A binder for this site on a NUDIX family hydrolase from Enterobacterales has to grip a surface with little ordinary hydrophobic character. Glutamates, basic residues and histidines lie close together, and covering such groups costs them their contact with water, so the binder must offer suitable charges, hydrogen bonds and packing in return.

Target sequence: MIPRLGEKHFTASAIILDEDHRVLMHFHHKLQCWLYPGGHVEPNEEPQEALQREVKEEVGIETRIIDCARHSAIALVNDQQDVVELPSPLTILCERIGDKNGGYHWHIDLIYLCRSPAACVAAHSGFKWFTMAEVEKLACPRELPSLIGRAIDLCRHVTPR

The starting design is a 78-residue minibinder: GKERREELEDELEAVFQDMKMNVRKNDEKQAELAAKGGGAAEEAKKEQKKYEKKMKKLVKQYEKVEAALIEEIAEEAQ

In silico complex, binder last:
Amino acid sequence: MIPRLGEKHFTASAIILDEDHRVLMHFHHKLQCWLYPGGHVEPNEEPQEALQREVKEEVGIETRIIDCARHSAIALVNDQQDVVELPSPLTILCERIGDKNGGYHWHIDLIYLCRSPAACVAAHSGFKWFTMAEVEKLACPRELPSLIGRAIDLCRHVTPR
Amino acid sequence: GKERREELEDELEAVFQDMKMNVRKNDEKQAELAAKGGGAAEEAKKEQKKYEKKMKKLVKQYEKVEAALIEEIAEEAQ
């Protein structure tokens, strides 16, 4: 297996589902495709902090991050509060990003599962809610329908809302 | 043409980034004022109004550039 060489950037992105499991996306005019909100993790920023900042900046809301980690019979214990467990993303993707002039770099993209009521979304940046059936017909990244399918499946197997 | 489309795409991205920065600056200012506690409420209202005024201008600019870009893309398809 050939190593994935080149510069790597950490990013955090949000699959935000409403009460009917519709996903929040917007159209990126330069890339000519529909994308979920997200962006780079900045220096001194935790990934879930970057997620909240990007969602606030792009969508105008705060969202509820779902900790996707499976529970273990052995709990992490630290009563000194010098180690804190962060929410686990739904998944982590390594995405090849084309540069001008034919080069590449990579995003290590932490994909968080989030929930927000449909009524909370500001319209000013063009975000809209889509059903899974609608997403399958959109111009979007090829992995996105299966990724959203995982998000919905996890929500259905967690405690009923 | 292609050059004009790319210019509009860059402008639209720049306006979008300005809108994101406006949100960030207001959030930081409001958090700073909340940490001060009493006596900062009037200043927080003033900052919120400045934020809203600037955002309204940026949204109008975004809509204008987006409309121009949509027109340019449509012309290229002819």
């Amino acid at each position: 297996m050939i190593p994935r060489l080149g510069e790597k950037h950490f990013t955090a992105s949000a699959i935000i589902l409403d009460e009917d499991h519709r996903v929040l996306m917007h159209f990126h005019h330069k890339l000519q495709c529909w994308l979920y909100p997200g962006g780079h993790v900045e220096p001194n920023e935790e990934p879930q902090e970057a997620l909240q900042r990007e969602v606030k900046e792009e969508v105008g809301i705060e969202t509820r991050i779902i900790d996707c980690a499976r529970h273990s019979a052995i709990a992490l214990v630290n009563d000194q509060q010098d180690v804190v467990e962060l929410p686990s993303p739904l998944t982590i993707l390594c995405e090849r990003i084309g540069d001008k002039n034919g080069g590449y770099h990579w995003h290590i993209d932490l994909i968080y599962l989030c929930r927000s009521p449909a009524a909370c979304v500001a319209a000013h940046s063009g975000f809209k809610w889509f059903t899974m059936a609608e997403v399958e017909k959109l111009a979007c990244p090829r992995e996105l329908p299966s990724l959203i399918g995982r998000a919905i499946d996890l929500c259905r197997h967690v405690t009923p809302r | 043409g292609k050059e004009r489309r790319e210019e509009l795409e860059d402008e639209l991205e720049a306006v979008f980034q300005d809108m994101k920065m406006n949100v960030r600056k207001n959030d930081e200012k409001q958090a700073e004022l909340a940490a001060k506690g009493g006596g900062a409420a009037e200043e927080a209202k003033k900052e919120q109004k400045k934020y809203e005024k600037k955002m309204k201008k940026l949204v109008k600019q975004y809509e204008k550039v987006e409309a121009a870009l949509i027109e340019e893309i449509a012309e290229e398809a002819q």

Binder helix 1 runs from the target's H29 and K30 loop to a charged patch around E54, K56, E57 and E58, while helix 2 meets target H29 and H124. Each candidate makes a substitution in the parent, the best design so far, and is compared with it. All structures and binding changes here are computed predictions, with nothing measured in a lab.

## Candidate 1: position 66

Does E to D at position 66 strengthen or weaken the complex? It is predicted to weaken it, so the parent stays. In helix 2, E66 hydrogen bonds to target H29. Aspartate keeps the charge but is one carbon shorter, which suggests that reach matters. The candidate cannot be placed reliably on the target, so its own contacts are unknown.

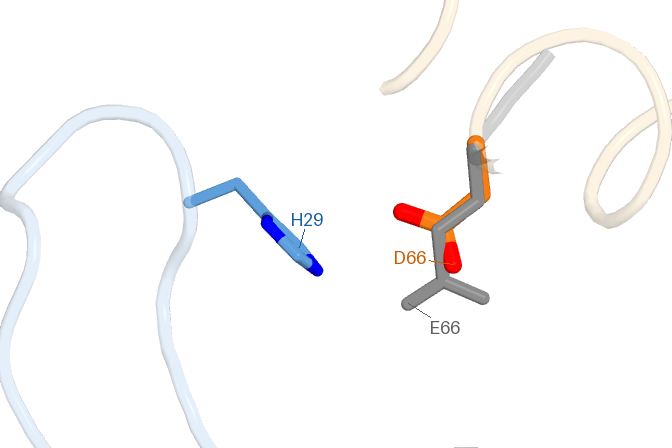
E to D at position 66, overlaid on the parent's pose, with the old side chain gray, the new one orange and target H29 blue. Here and below, any dashes link polar atoms that lie close in one sampled model; the text counts only contacts that most of the models share.

## Candidate 2: position 73

Should you worry that I to R at position 73 might wreck binding? No, predicted binding improves greatly, and this candidate becomes the parent. I73, in helix 2, only grazes target Q32. R73 rests against Q32 and hydrogen bonds to the backbone of target H29, while binder I70 also gains contact with H29. Arginine's length and hydrogen bond donors probably let it fasten a loop that isoleucine cannot.

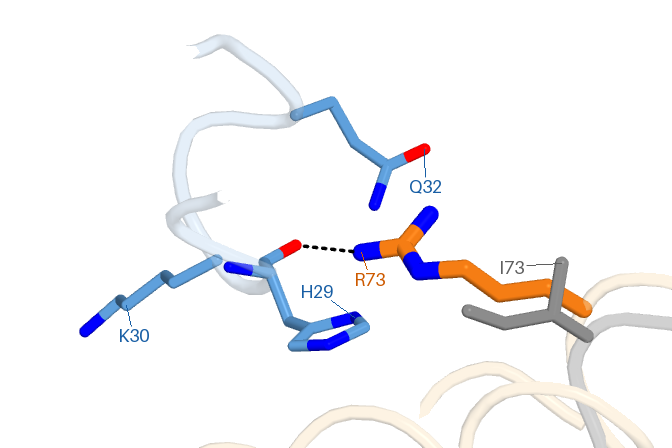
I to R at position 73, with target H29, K30 and Q32.

## Candidate 3: position 27

Would D to T at position 27 give you a better binder? No, it is predicted to give a far worse one. D27, in helix 1, lies against target K56 and forms a salt bridge with it. Neutral threonine cannot supply that charge pairing, which may explain why no dependable binding arrangement emerges. D27 stays.

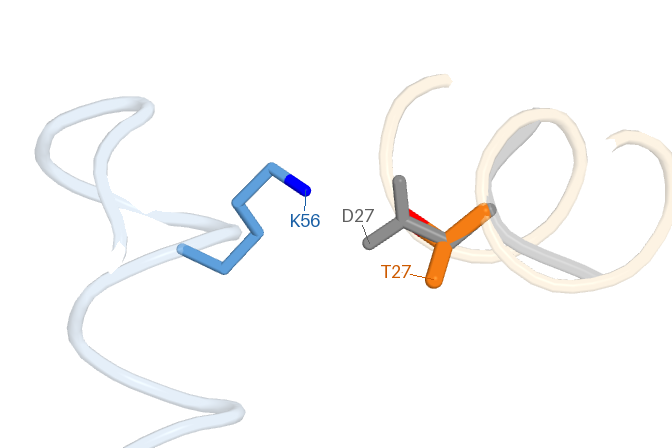
D to T at position 27, overlaid on the parent's pose beside target K56.

## Candidate 4: position 36

Is binding enhanced by K to L at position 36? No, modelled binding is sharply diminished, and K36 is kept. This helix 1 lysine has no consistent contact with the target, yet with leucine the binder's placement becomes uncertain. The contacts do not explain the loss.

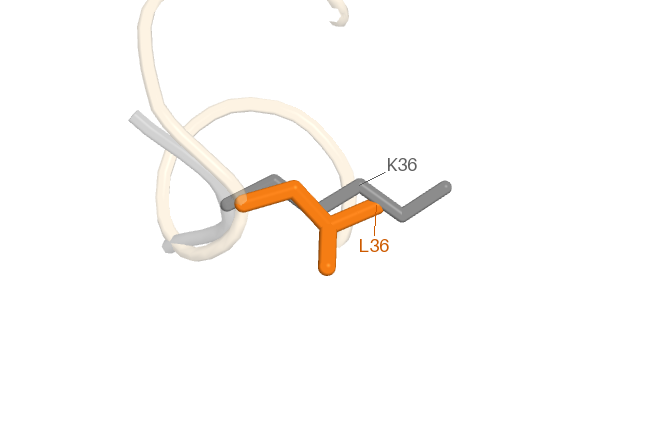
K to L at position 36, overlaid on the parent's pose, with no target residue near enough to draw.

## Candidate 5: position 69

Does L to V at position 69 make the complex stronger or weaker? Neither, by prediction, so the parent keeps leucine. Both side chains sit against target H29 from helix 2, suggesting that a smaller hydrophobic group can serve here. Binder R73 loses its hydrogen bond to the H29 backbone without evident cost, so that bond alone may not account for arginine's benefit.

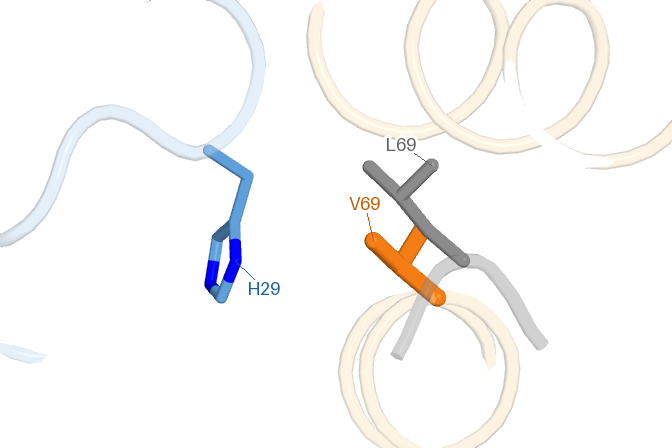
L to V at position 69, with target H29.

## Candidate 6: position 9

Is there reason to fear that E to D at position 9 harms binding? Yes, binding is predicted to worsen greatly, and E9 stays. In helix 1, E9 leans on target K30, whereas D9 holds no lasting contact. The binder also shifts, and its F16 loses contact with target H26. Charge alone seems insufficient when the side chain is too short.

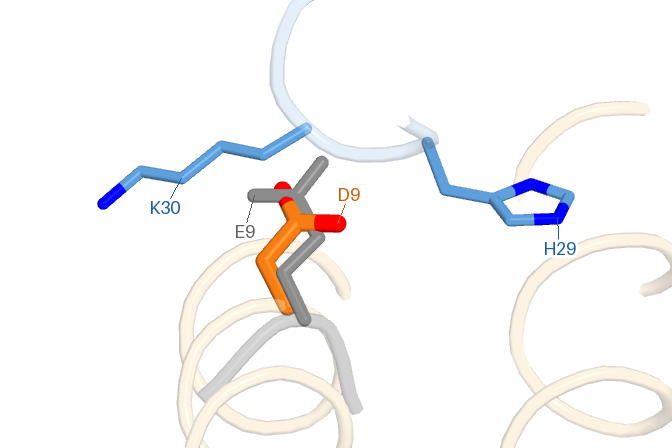
E to D at position 9, with target H29 and K30.

## Candidate 7: position 24

Would ordering R to H at position 24 get you a better binder than the parent? No, a much worse one is expected. R24, in helix 1, forms salt bridges with target E42 and E57, despite the like charge of target R53 nearby. Histidine is shorter and mostly neutral, so it probably cannot replace them. The candidate has no reliable docked position and is dropped.

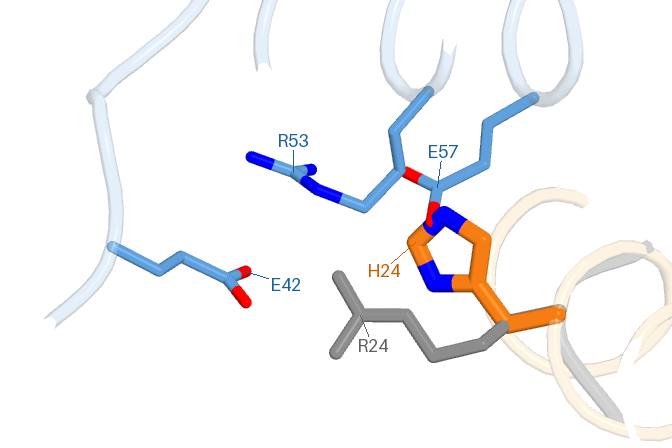
R to H at position 24, overlaid on the parent's pose, with target E42, R53 and E57.

## Candidate 8: position 66

Does E to P at position 66 enhance binding? No, computed binding falls steeply, and E66 remains. In the current parent, E66 both hydrogen bonds to target H29 and presses against it. Proline lacks the polar group and tends to distort helices. Either could contribute, but the modelled complex is too uncertain to tell.

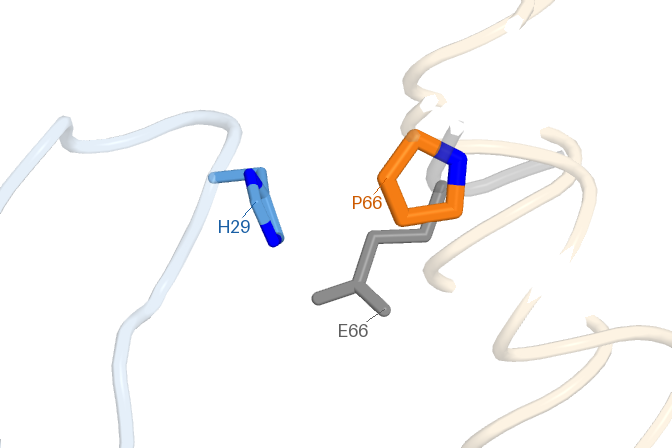
E to P at position 66, overlaid on the parent's pose beside target H29.

## Candidate 9: position 24

Is the complex strengthened or weakened by R to M at position 24? It is greatly weakened in the prediction, with no trustworthy placement, so R24 stays. Methionine is long and flexible but has no charge to offer target E42 and E57. Together with the histidine result, this points to a need for positive charge at the tip.

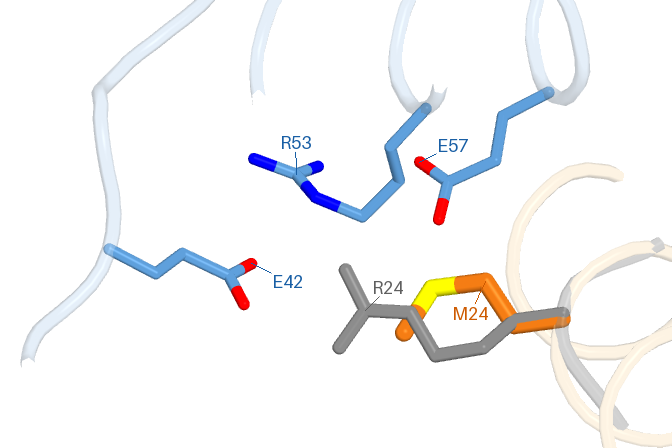
R to M at position 24, overlaid on the parent's pose, with target E42, R53 and E57.

## Candidate 10: position 9

Should E to R at position 9 worry you? Yes, predicted binding is far worse, and the substitution is discarded. Arginine puts a positive charge where E9 meets target K30, so repulsion is plausible, though the new contacts cannot be established. Since aspartate also fares badly, this position appears to need both glutamate's reach and its charge.

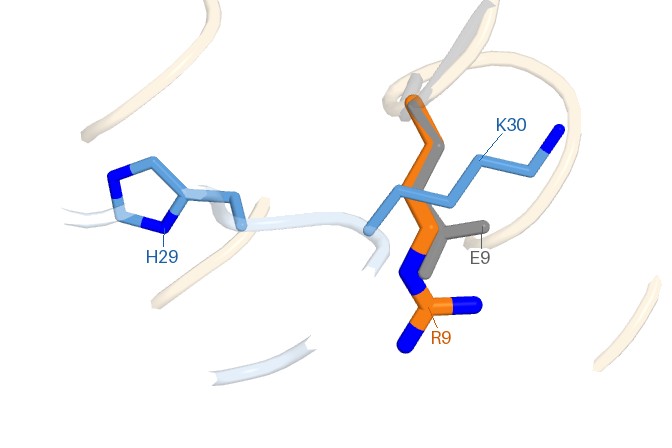
E to R at position 9, overlaid on the parent's pose, with target H29 and K30.

## Candidate 11: position 12

Would L to S at position 12 improve on the binder you have? No, it is modelled as far worse, so L12 stays. This helix 1 leucine nestles against target H29. Small, polar serine probably leaves the histidine poorly covered, and the candidate finds no well-defined fit.

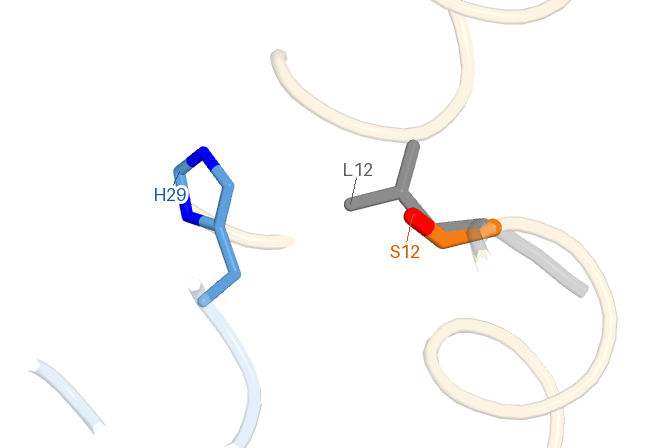
L to S at position 12, overlaid on the parent's pose beside target H29.

## Candidate 12: position 66

Is binding enhanced by E to K at position 66? No, it is predicted to be much diminished, and the parent stands. Lysine reverses the charge and cannot accept a hydrogen bond from target H29, though its actual contacts are unresolved. The aspartate, proline and lysine results together suggest that H29 favors an acidic partner of glutamate's length.

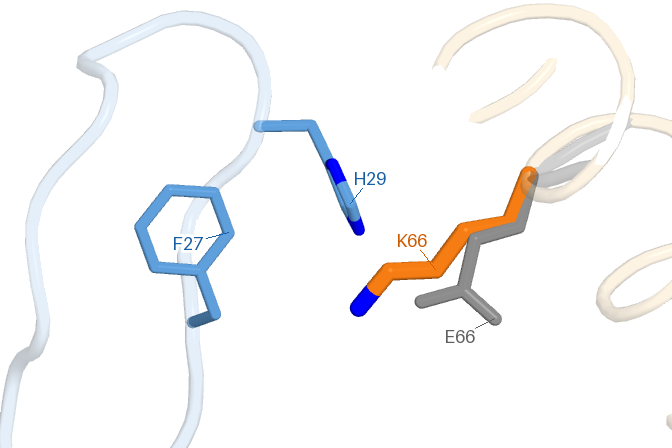
E to K at position 66, overlaid on the parent's pose, with target F27 and H29.

## Candidate 13: position 19

Does M to K at position 19 strengthen or weaken the complex? It is predicted to strengthen it, and this candidate, which also carries R73, becomes the parent. M19, in helix 1, touches target H124 in the starting design but has no persistent contact once R73 is present. K19 merely brushes target H124 and S125. Lysine may suit this polar edge better, but such faint contacts do not clearly explain the gain.

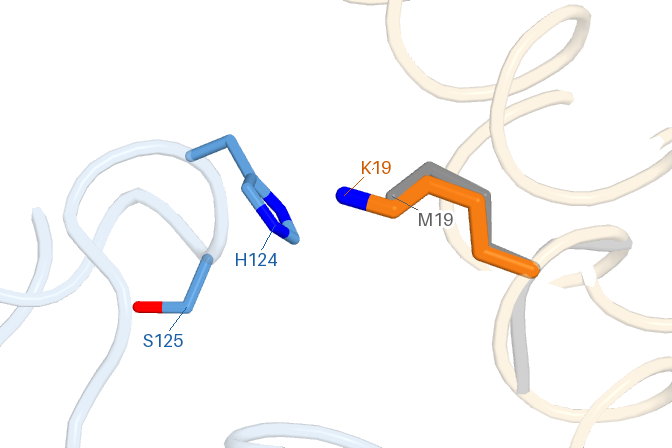
M to K at position 19, with target H124 and S125.

## Candidate 14: position 56

Might K to A at position 56 of the binder wreck binding? No, it seems to leave predicted binding alone. This helix 2 position, distinct from the target's K56, makes no regular target contact as lysine or alanine, which probably explains the tolerance. Binder D27 gains packing against target K56 without apparent benefit, and the substitution is not carried forward.

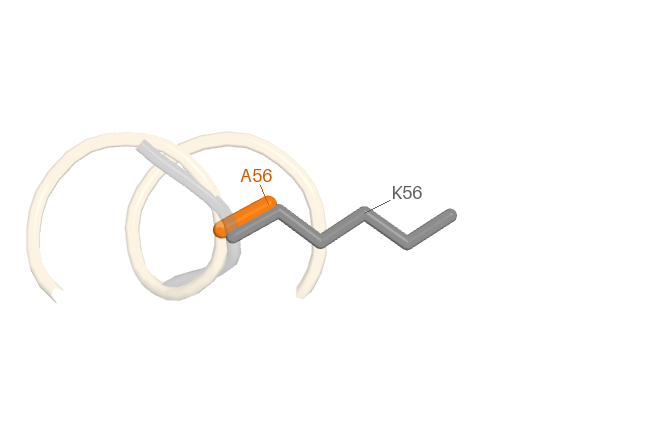
K to A at binder position 56, with no target residue near enough to draw.

## Candidate 15: position 71

Would ordering E to A at position 71 give you a better binder? No, an equivalent one is expected, so the parent is unchanged. Although close to I70 and R73 in helix 2, neither E71 nor A71 engages the target consistently. Neighbors along a helix point in different directions and can have very different roles.

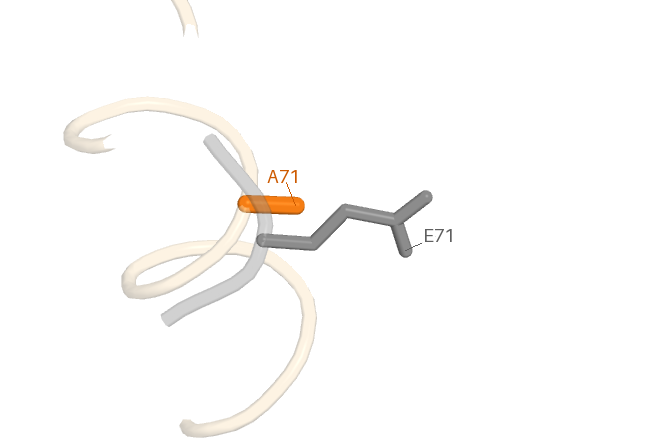
E to A at position 71, with no target residue within drawing range.

## Candidate 16: position 12

Does L to E at position 12 enhance binding? No, computed binding is greatly diminished, and leucine is retained. E12 replaces leucine's packing against target H29 with a hydrogen bond. Binder E9 moves from target K30 to H29, binder F16 gains contact with target F127, and binder K19 hydrogen bonds to the target's H124 backbone. However, binder R24 loses its salt bridge to target E57, and binder E66 its hydrogen bond to H29. The new contacts apparently fail to repay those losses, and as with serine, hydrophobic packing seems preferable here.

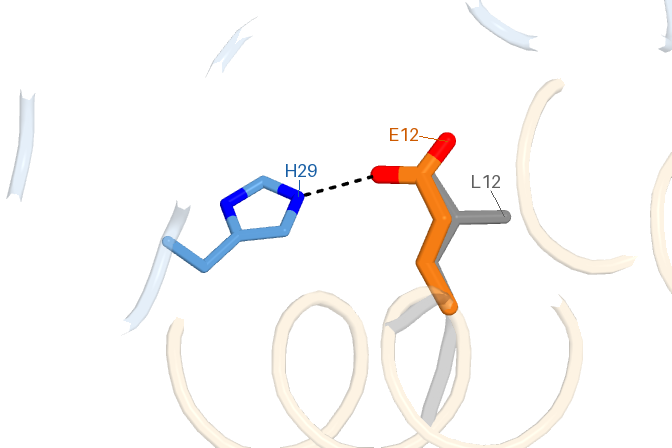
L to E at position 12, with the parent overlaid on the new pose beside target H29.

## What this target wants

The best design combines I to R at position 73 with M to K at position 19, and is predicted to bind far better than the start, with a confidently modelled interface.

Its sequence is: GKERREELEDELEAVFQDKKMNVRKNDEKQAELAAKGGGAAEEAKKEQKKYEKKMKKLVKQYEKVEAALIEERAEEAQ

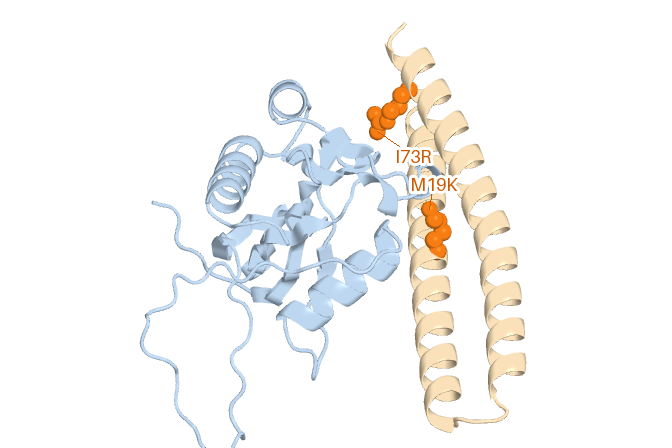
The whole final complex, with the target pale blue, the binder pale orange and the substituted side chains K19 and R73 as orange spheres.

The predictions favor a binder that surrounds the target's H29 loop with mixed chemistry: hydrophobic side chains at positions 12, 69 and 70, glutamate at 66 for H29 and at 9 for K30, and arginine at 73 to reach Q32 and the loop backbone. At the charged patch they favor complementary charges, with binder R24 facing target E42 and E57, and binder D27 facing target K56. Lysine is preferred to methionine at binder position 19. Binder K20 pairs with target E54 and E58, and binder F16, V23 and V59 add packing, though no candidate tests these positions.

The predictions argue against shortening or reversing the acids at binder positions 9 and 66, placing proline at 66, removing the charge at 24 or 27, and making 12 polar. They tolerate valine at 69 and alanine at 56 or 71. Even so, the large predicted loss with leucine at 36 shows that a position without target contacts is not automatically free to change.